Mutations in a minibinder against a Muribaculaceae porin family protein

The target is a porin family protein from Muribaculaceae.

Target sequence: MKNTIISLLLAMAGVAAQAQVGDWSVGAQMNFGSKNSMAGIGAQVQVEIAQHLRVAPEFIYYFKDNGVKDYNVNLNAQYVIGTGAPGLNVYPIAGLTYAHFSEDALYGSDTFNRVGANVGCGVEYNISGSPISFFAEERVQILKDWTQSVTTFGIKYKF

Starting binder sequence: SEVLTLAIITIILAMMILHLYLAAIIDAADYKDDVAKIEEKRKNGEISDDEAERQLKEAYDQYEGRKRRIERNMKKYTKLFTYNLKRLLKAQ

Modelled complex:
């Protein structure tokens, strides 16, 4: 668990470093999943790899509820569309998701994993004269037996 | 600014409404899958007719409970969305 989180953070930093040609951002977020009304915290990196196109690795940790503990790793593509209002953009999202579940058991934790897809959209507001932006995202995570909608609210810093 | 604040609030509420709409669709699909699995077990002889009916009732009760919660929250967020959207339009 700890090594996986550290490896994920290093991978996200590495993606950000490779984005020297384009804009990149790092964000912190709160996440709300519709399955079992789970709440969590997470982070994502947004890297512009072509005009209007971002790749966003993302990590979410859902707080333990009813003996189930989840973390979720995503790799999303985002297409940024201006709304006409200054600093306000919307972006459809498509991507891959990996969910790891850990359940408490008599002799330790039982674990299982799911791989699936994300489909959704987001909105962001870029504050004029500041590296800070607000964002919100809504997606469906398509996972066997664990399909859910996920609402995200966050703050990001643009380098 | 007041316009920006109202826009952000309105968008957040729209996102929550979308969230609940998607949750309702997912919940209905999950219920259909639960019923199909129970009927398959009955057909295969893995559970008795009496046990199958018990499981079907339980699946239905769980589905209805989630559905009512979603409907209640949807009404709440729709009312708040309408109110804040109206304020946003007047503030322009």
């Amino acid at each position: 668990m700890k090594n996986t989180i550290i490896s994920l953070l290093l991978a996200m930093a590495g993606v950000a470093a490779q984005a020297q040609v384009g804009d990149w951002s790092v964000g912190a977020q709160m996440n709300f999943g519709s399955k079992n009304s789970m709440a969590g915290i997470g982070a994502q990196v947004q890297v512009e790899i072509a005009q209007h196109l971002r790749v966003a690795p993302e990590f979410i940790y859902y707080f333990k509820d009813n003996g189930v503990k989840d973390y979720n790793v995503n790799l999303n593509a985002q297409y940024v569309i201006g709304t006409g209002a200054p600093g306000l953009n919307v972006y459809p999202i498509a991507g891959l998701t990996y969910a790891h579940f850990s359940e408490d058991a008599l002799y330790g934790s039982d674990t299982f994993n799911r791989v699936g897809a994300n489909v959704g959209c987001g909105v962001e507001y870029n504050i004029s004269g500041s590296p800070i932006s607000f964002f919100a995202e809504e997606r469906v995570q398509i996972l066997k037996d664990w399909t859910q909608s996920v609402t995200t609210f966050g703050i990001k810093y643009k380098f | 600014s007041e316009v920006l604040t109202l826009a952000i609030i309105t968008i957040i509420l729209a996102m929550m409404i979308l969230h609940l709409y998607l949750a309702a669709i997912i919940d209905a699909a999950d219920y259909k899958d639960d019923v199909a699995k129970i009927e398959e077990k009955r057909k295969n002889g893995e559970i008795s007719d009496d046990e199958a009916e018990r499981q079907l009732k339980e699946a239905y009760d769980q589905y209805e409970g989630r559905k009512r919660r979603i409907e209640r929250n949807m009404k709440k967020y729709t009312k708040l969305f309408t109110y804040n959207l109206k304020r946003l339009l007047k503030a322009q």

All structures and binding outcomes here are computed predictions, and none has been measured in an experiment.

The first variant puts arginine in place of the binder's Lys37, a first-helix residue that only grazes target Asp145. The predicted interface is plausibly about as stable as before. Arginine keeps the positive charge but finds no steady partner on the target, which suggests that little depends on this swap. The starting binder remains the parent sequence, the one on which the next mutation is made.

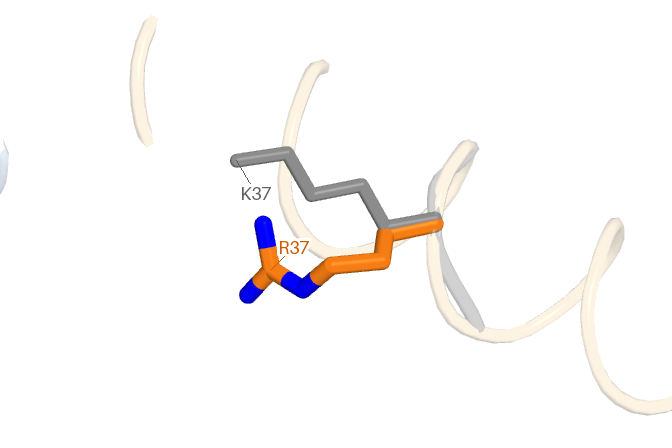
Arginine (orange) in place of Lys37 (gray), with the old binder laid onto the new pose and no target residue (otherwise blue) near enough to draw. These views use one predicted model apiece and draw its polar contacts as dashes; only those that persist from model to model count as bonds in the text.

Next comes alanine in place of Ile12, which rests against target Phe153 from the first helix. In terms of predicted binding, this makes the binder superior to the parent sequence, and Ala12 is carried forward. Alanine still reaches Phe153, and binder Met15 now touches that ring too, although binder His19 loses a hydrogen bond to target Glu138 and binder Leu22 leaves target Val140. The smaller side chain may let the helix settle differently against the target's strands.

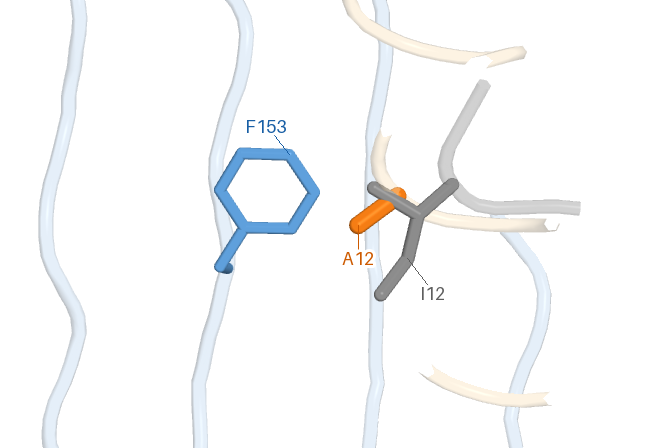
Alanine in place of Ile12, beside target Phe153.

Farther along the same helix, valine goes in place of Ile26, which lies against target Val140, Thr147, Gln148 and Ser149. The mutation sharply decreases predicted affinity, so Ile26 stays. The variant cannot be placed reliably on the target, leaving no new contacts to inspect. Valine is only one carbon smaller, so this patch may need the full reach of isoleucine.

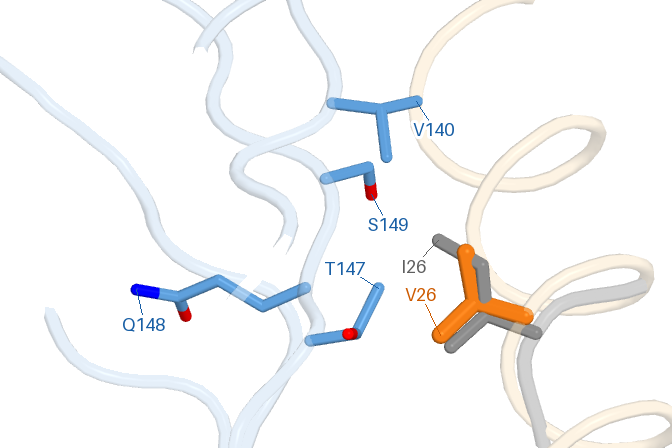
Valine in place of Ile26, with target Val140, Thr147, Gln148 and Ser149.

Another variant has histidine in place of Met15, a first-helix residue covering target Ala136, Glu137, Glu138 and Phe153. The modelled interface is far less stable, and the mutation is dropped. No trustworthy binding arrangement emerges. A likely reason is that a shorter, polar side chain makes a poor substitute for nonpolar packing across these strands.

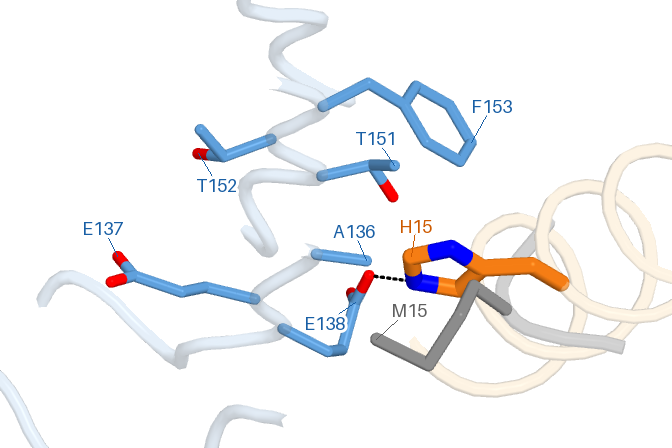
Histidine in place of Met15, with target Ala136 to Glu138 and Thr151 to Phe153.

One position along, phenylalanine goes in place of Met16, which touches target Thr151 and Phe153. For predicted binding, this leaves the binder roughly on par with the parent sequence, which keeps Met16. The ring holds on to Phe153 and trades Thr151 for target Phe32, apparently an even exchange.

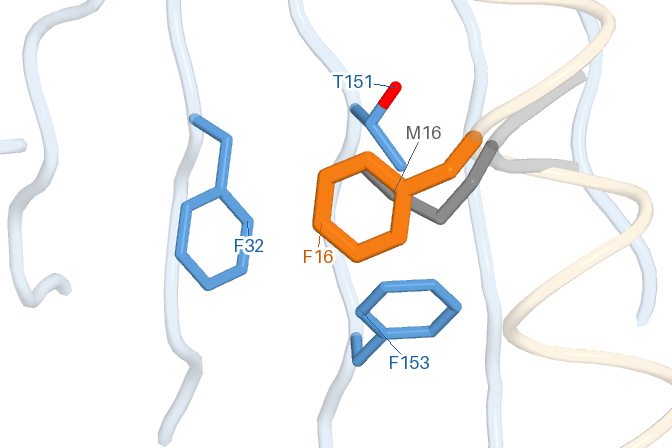
Phenylalanine in place of Met16, with target Phe32, Thr151 and Phe153.

Now take serine in place of His19. From the first helix, this histidine sits against target Gly33, Ser34, Ser149 and Thr151 and hydrogen bonds to Ser149 and Thr151, with a backbone hydrogen bond to Ser149 as well. The change greatly decreases expected affinity and is not kept. The binder's position becomes uncertain. Serine can form hydrogen bonds, but it is probably too short to reach the same partners or fill the same space.

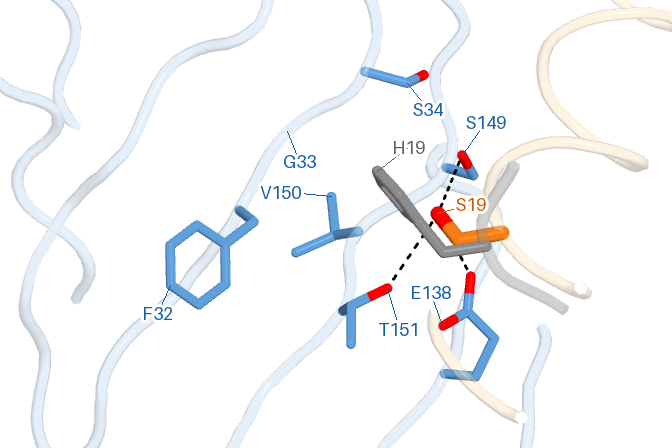
Serine in place of His19, with target Phe32 to Ser34, Glu138 and Ser149 to Thr151.

Valine in place of His19 offers a branched, nonpolar group to the same site around target Ser34, Ser149 and Thr151. The interface is predicted to be much less stable, and the parent sequence stands. There is no dependable model of this complex either. Valine's side chain cannot form hydrogen bonds, so it presumably leaves the target's hydroxyl groups without their partner.

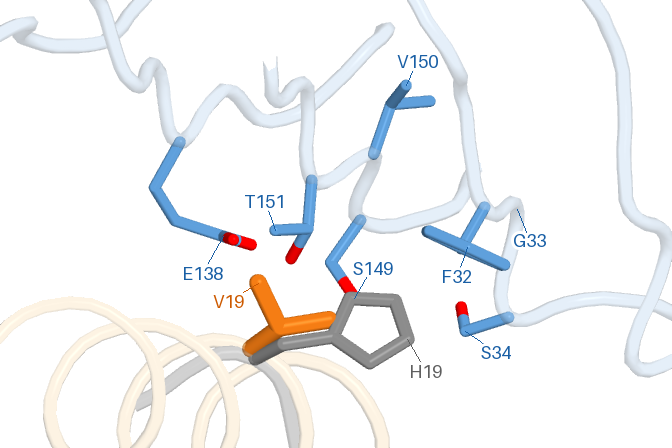
Valine in place of His19, laid onto the earlier design's pose, with target residues including Ser34, Ser149 and Thr151.

Glutamate in place of His19 brings an acidic side chain to the position that bonds with target Ser149 and Thr151. In computed binding, this variant is far inferior to the parent sequence and is set aside. It too lacks a convincing placement. A charged glutamate can accept hydrogen bonds but cannot donate them as histidine does, and nearby target Glu138 may repel it.

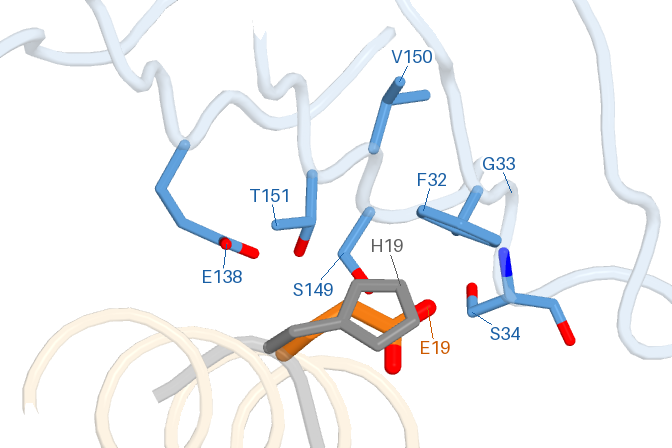
Glutamate in place of His19, with target residues including Ser34, Glu138, Ser149 and Thr151.

The next variant puts phenylalanine in place of Met15, whose contacts are target Ala136, Glu137, Glu138 and Phe153. This increases predicted affinity, and Phe15 joins Ala12 in the parent sequence. The ring keeps all of those contacts and adds target Val123 on a neighboring strand. Given the histidine result, a ring alone seems insufficient, and the benefit probably comes from a large nonpolar surface.

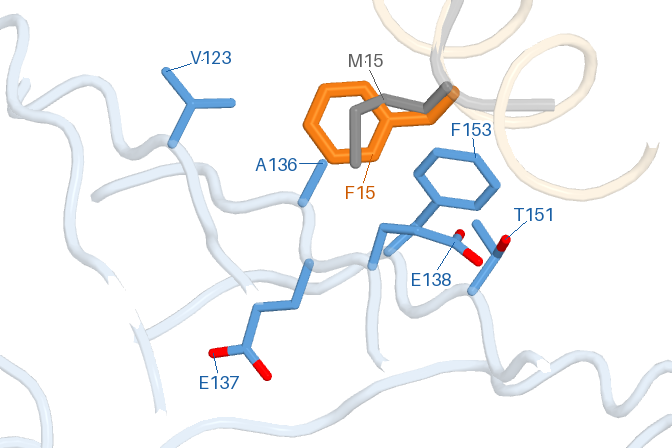
Phenylalanine in place of Met15, with target Val123, Ala136 to Glu138, Thr151 and Phe153.

On that background, isoleucine goes in place of Met16, which still leans on target Thr151 and Phe153. The computed interface is plausibly less stable, so the mutation is not adopted. Ile16 loses Thr151 and only brushes Phe153. Elsewhere, binder His19 regains a backbone hydrogen bond to target Ser149 that was lost when Phe15 arrived, and binder Leu22 also meets Ser149. In this setting, the thinner packing at position 16 may outweigh those gains.

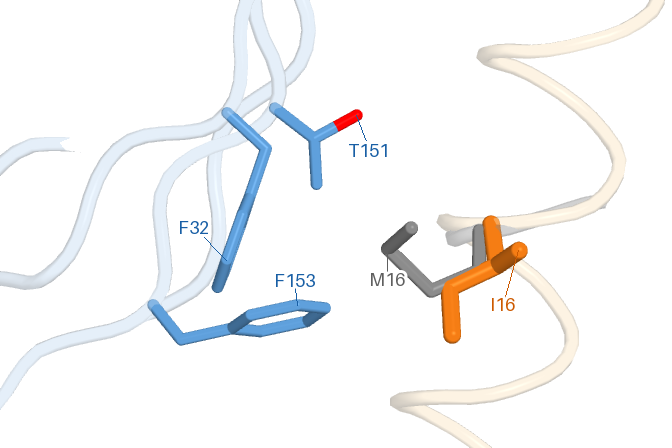
Isoleucine in place of Met16, with target Phe32, Thr151 and Phe153.

Over on the binder's second helix, tyrosine goes in place of Gln62, which has no lasting contact with the target. The resulting binder is predicted to be superior to the parent sequence, and Tyr62 is kept. The tyrosine itself only skims target Lys35, but binder Arg66, a helical turn away, now hydrogen bonds to the backbone of target Ser34 and Lys35. The benefit may therefore be indirect, with the larger residue helping the second helix engage this loop.

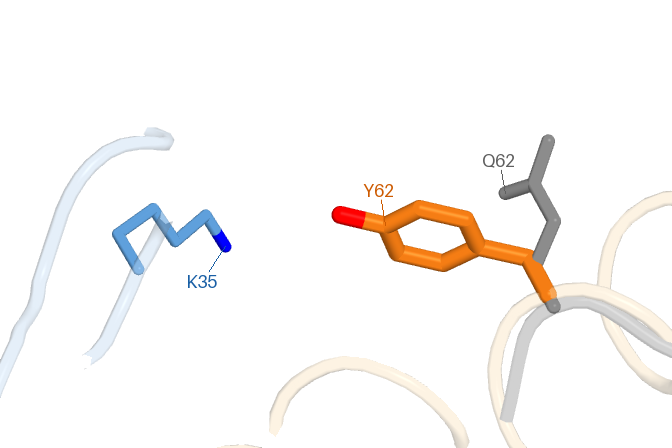
Tyrosine in place of Gln62, near target Lys35.

Near the start of the first helix, phenylalanine goes in place of Ile8, which contacts only target Phe134. The mutation increases modelled affinity and enters the parent sequence. Phe8 spreads over target Val123, Glu124, Tyr125, Phe134, Phe135 and Ala136. Nearby, binder Ser1 gains a backbone hydrogen bond to target Tyr125, while binder Leu4 and Ile11 reach target Pro86 and Val123, respectively. Binder Ala12 and Phe15 lose touch with target Phe153, and binder His19 with target Gly33. Broader coverage of a largely nonpolar, aromatic patch probably more than repays those losses.

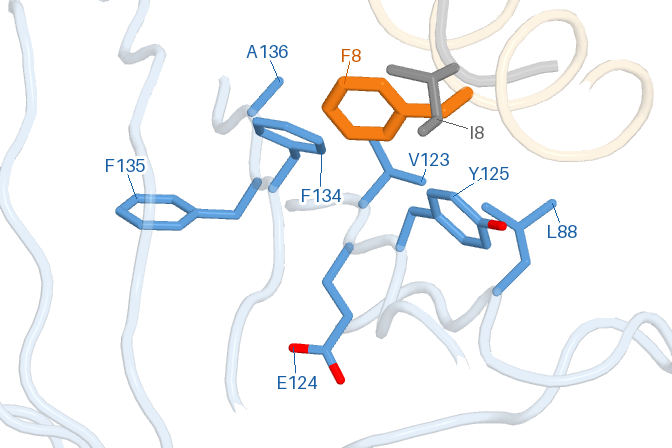
Phenylalanine in place of Ile8, with the old binder laid onto the new pose, beside target Leu88, Val123 to Tyr125 and Phe134 to Ala136.

With Tyr62 and Phe8 present, isoleucine in place of Met16 is tried again, and here the methionine touches only target Phe153. The predicted interface is plausibly more stable, so Ile16 is carried forward. Isoleucine rests on the same Phe153 and nothing shifts elsewhere, so the contacts do not explain the gain. Since this mutation was unfavorable earlier, its effect seems to depend on how the rest of the binder seats the helix.

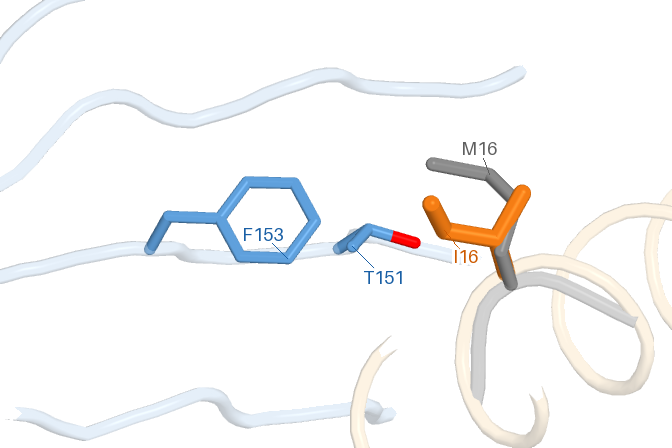
Isoleucine in place of Met16, with target Thr151 and Phe153.

Another variant has asparagine in place of Phe15, whose ring now spans target Cys121, Gly122, Val123, Ala136, Glu137 and Glu138. In terms of expected binding, it is inferior to the parent sequence, and Phe15 stays. Asn15 makes only glancing contact with target Cys121 and Ala136 to Glu138. Binder Phe8 also loses target Ala136, and binder His19 touches target Thr151 without its former hydrogen bond. As with histidine here, a smaller polar side chain appears unable to cover the patch.

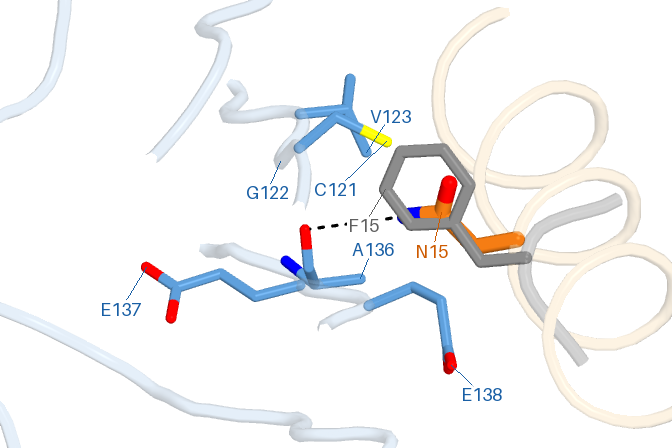
Asparagine in place of Phe15, with target Cys121 to Val123 and Ala136 to Glu138.

Then there is methionine in place of His19, which at this point contacts target Ser34, Glu138, Ser149 and Val150 and hydrogen bonds to Ser149 and Thr151. The change steeply decreases predicted affinity and is discarded. The binder is modelled in a different pose, with Met19 against target Val55 and Ala77. Methionine has comparable bulk but lacks histidine's ring nitrogens, which suggests that their hydrogen bonds help locate the binder.

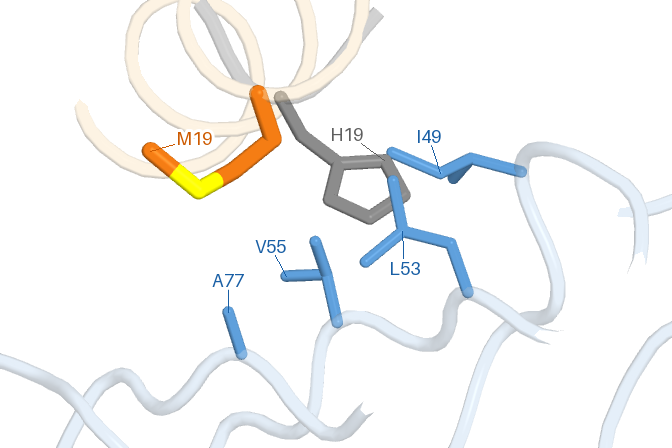
Methionine in place of His19, with the old binder laid onto the new pose, near target Ile49, Leu53, Val55 and Ala77.

The best design of the series carries Phe8, Ala12, Phe15, Ile16 and Tyr62. It is predicted to bind far better than the starting binder, and its interface is modelled with confidence.

Final binder sequence: SEVLTLAFITIALAFIILHLYLAAIIDAADYKDDVAKIEEKRKNGEISDDEAERQLKEAYDYYEGRKRRIERNMKKYTKLFTYNLKRLLKAQ

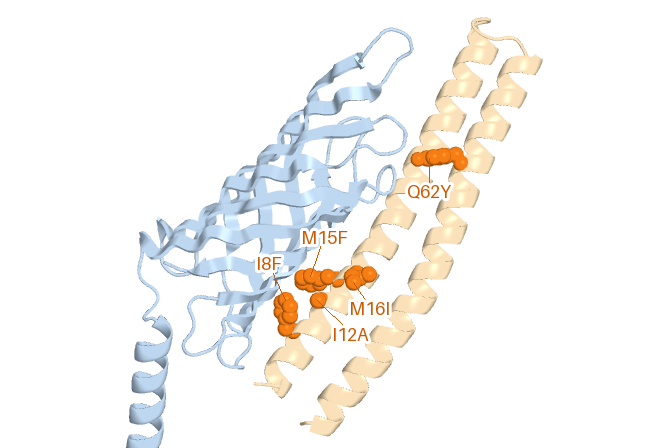
The whole final complex, with the target pale blue, the binder pale orange and the side chains that differ from the start as orange spheres.

For this target, the predictions favor a helix that lays large nonpolar side chains across the strands. Binder Phe8 covers the area around target Leu88, Tyr125 and Phe134, and binder Phe15 covers target Cys121 to Val123 and Ala136 to Glu138. Between them, position 12 does better with a small alanine than with isoleucine. Binder His19 supplies the polar anchor to target Ser149 and Thr151, and binder Ile26 packs against target Thr147 to Ser149. Position 16 takes a nonpolar residue against target Phe153, with the preferred shape depending on the rest of the sequence.

The target's loops meet polar partners in the final model. Binder Tyr62 hydrogen bonds to target Asn36, and binder Arg66 to the backbone of target Ser34. Binder Asp30 and Lys37 form salt bridges with target Lys35 and Asp145, respectively, though no variant isolates the value of those bridges or the cost of binder Asp33 sitting near the like-charged Asp145.

The predictions argue against polar residues such as histidine or asparagine at binder position 15, against shortening Ile26 to valine, and most consistently against replacing His19, where serine, valine, glutamate and methionine are all expected to bind far worse.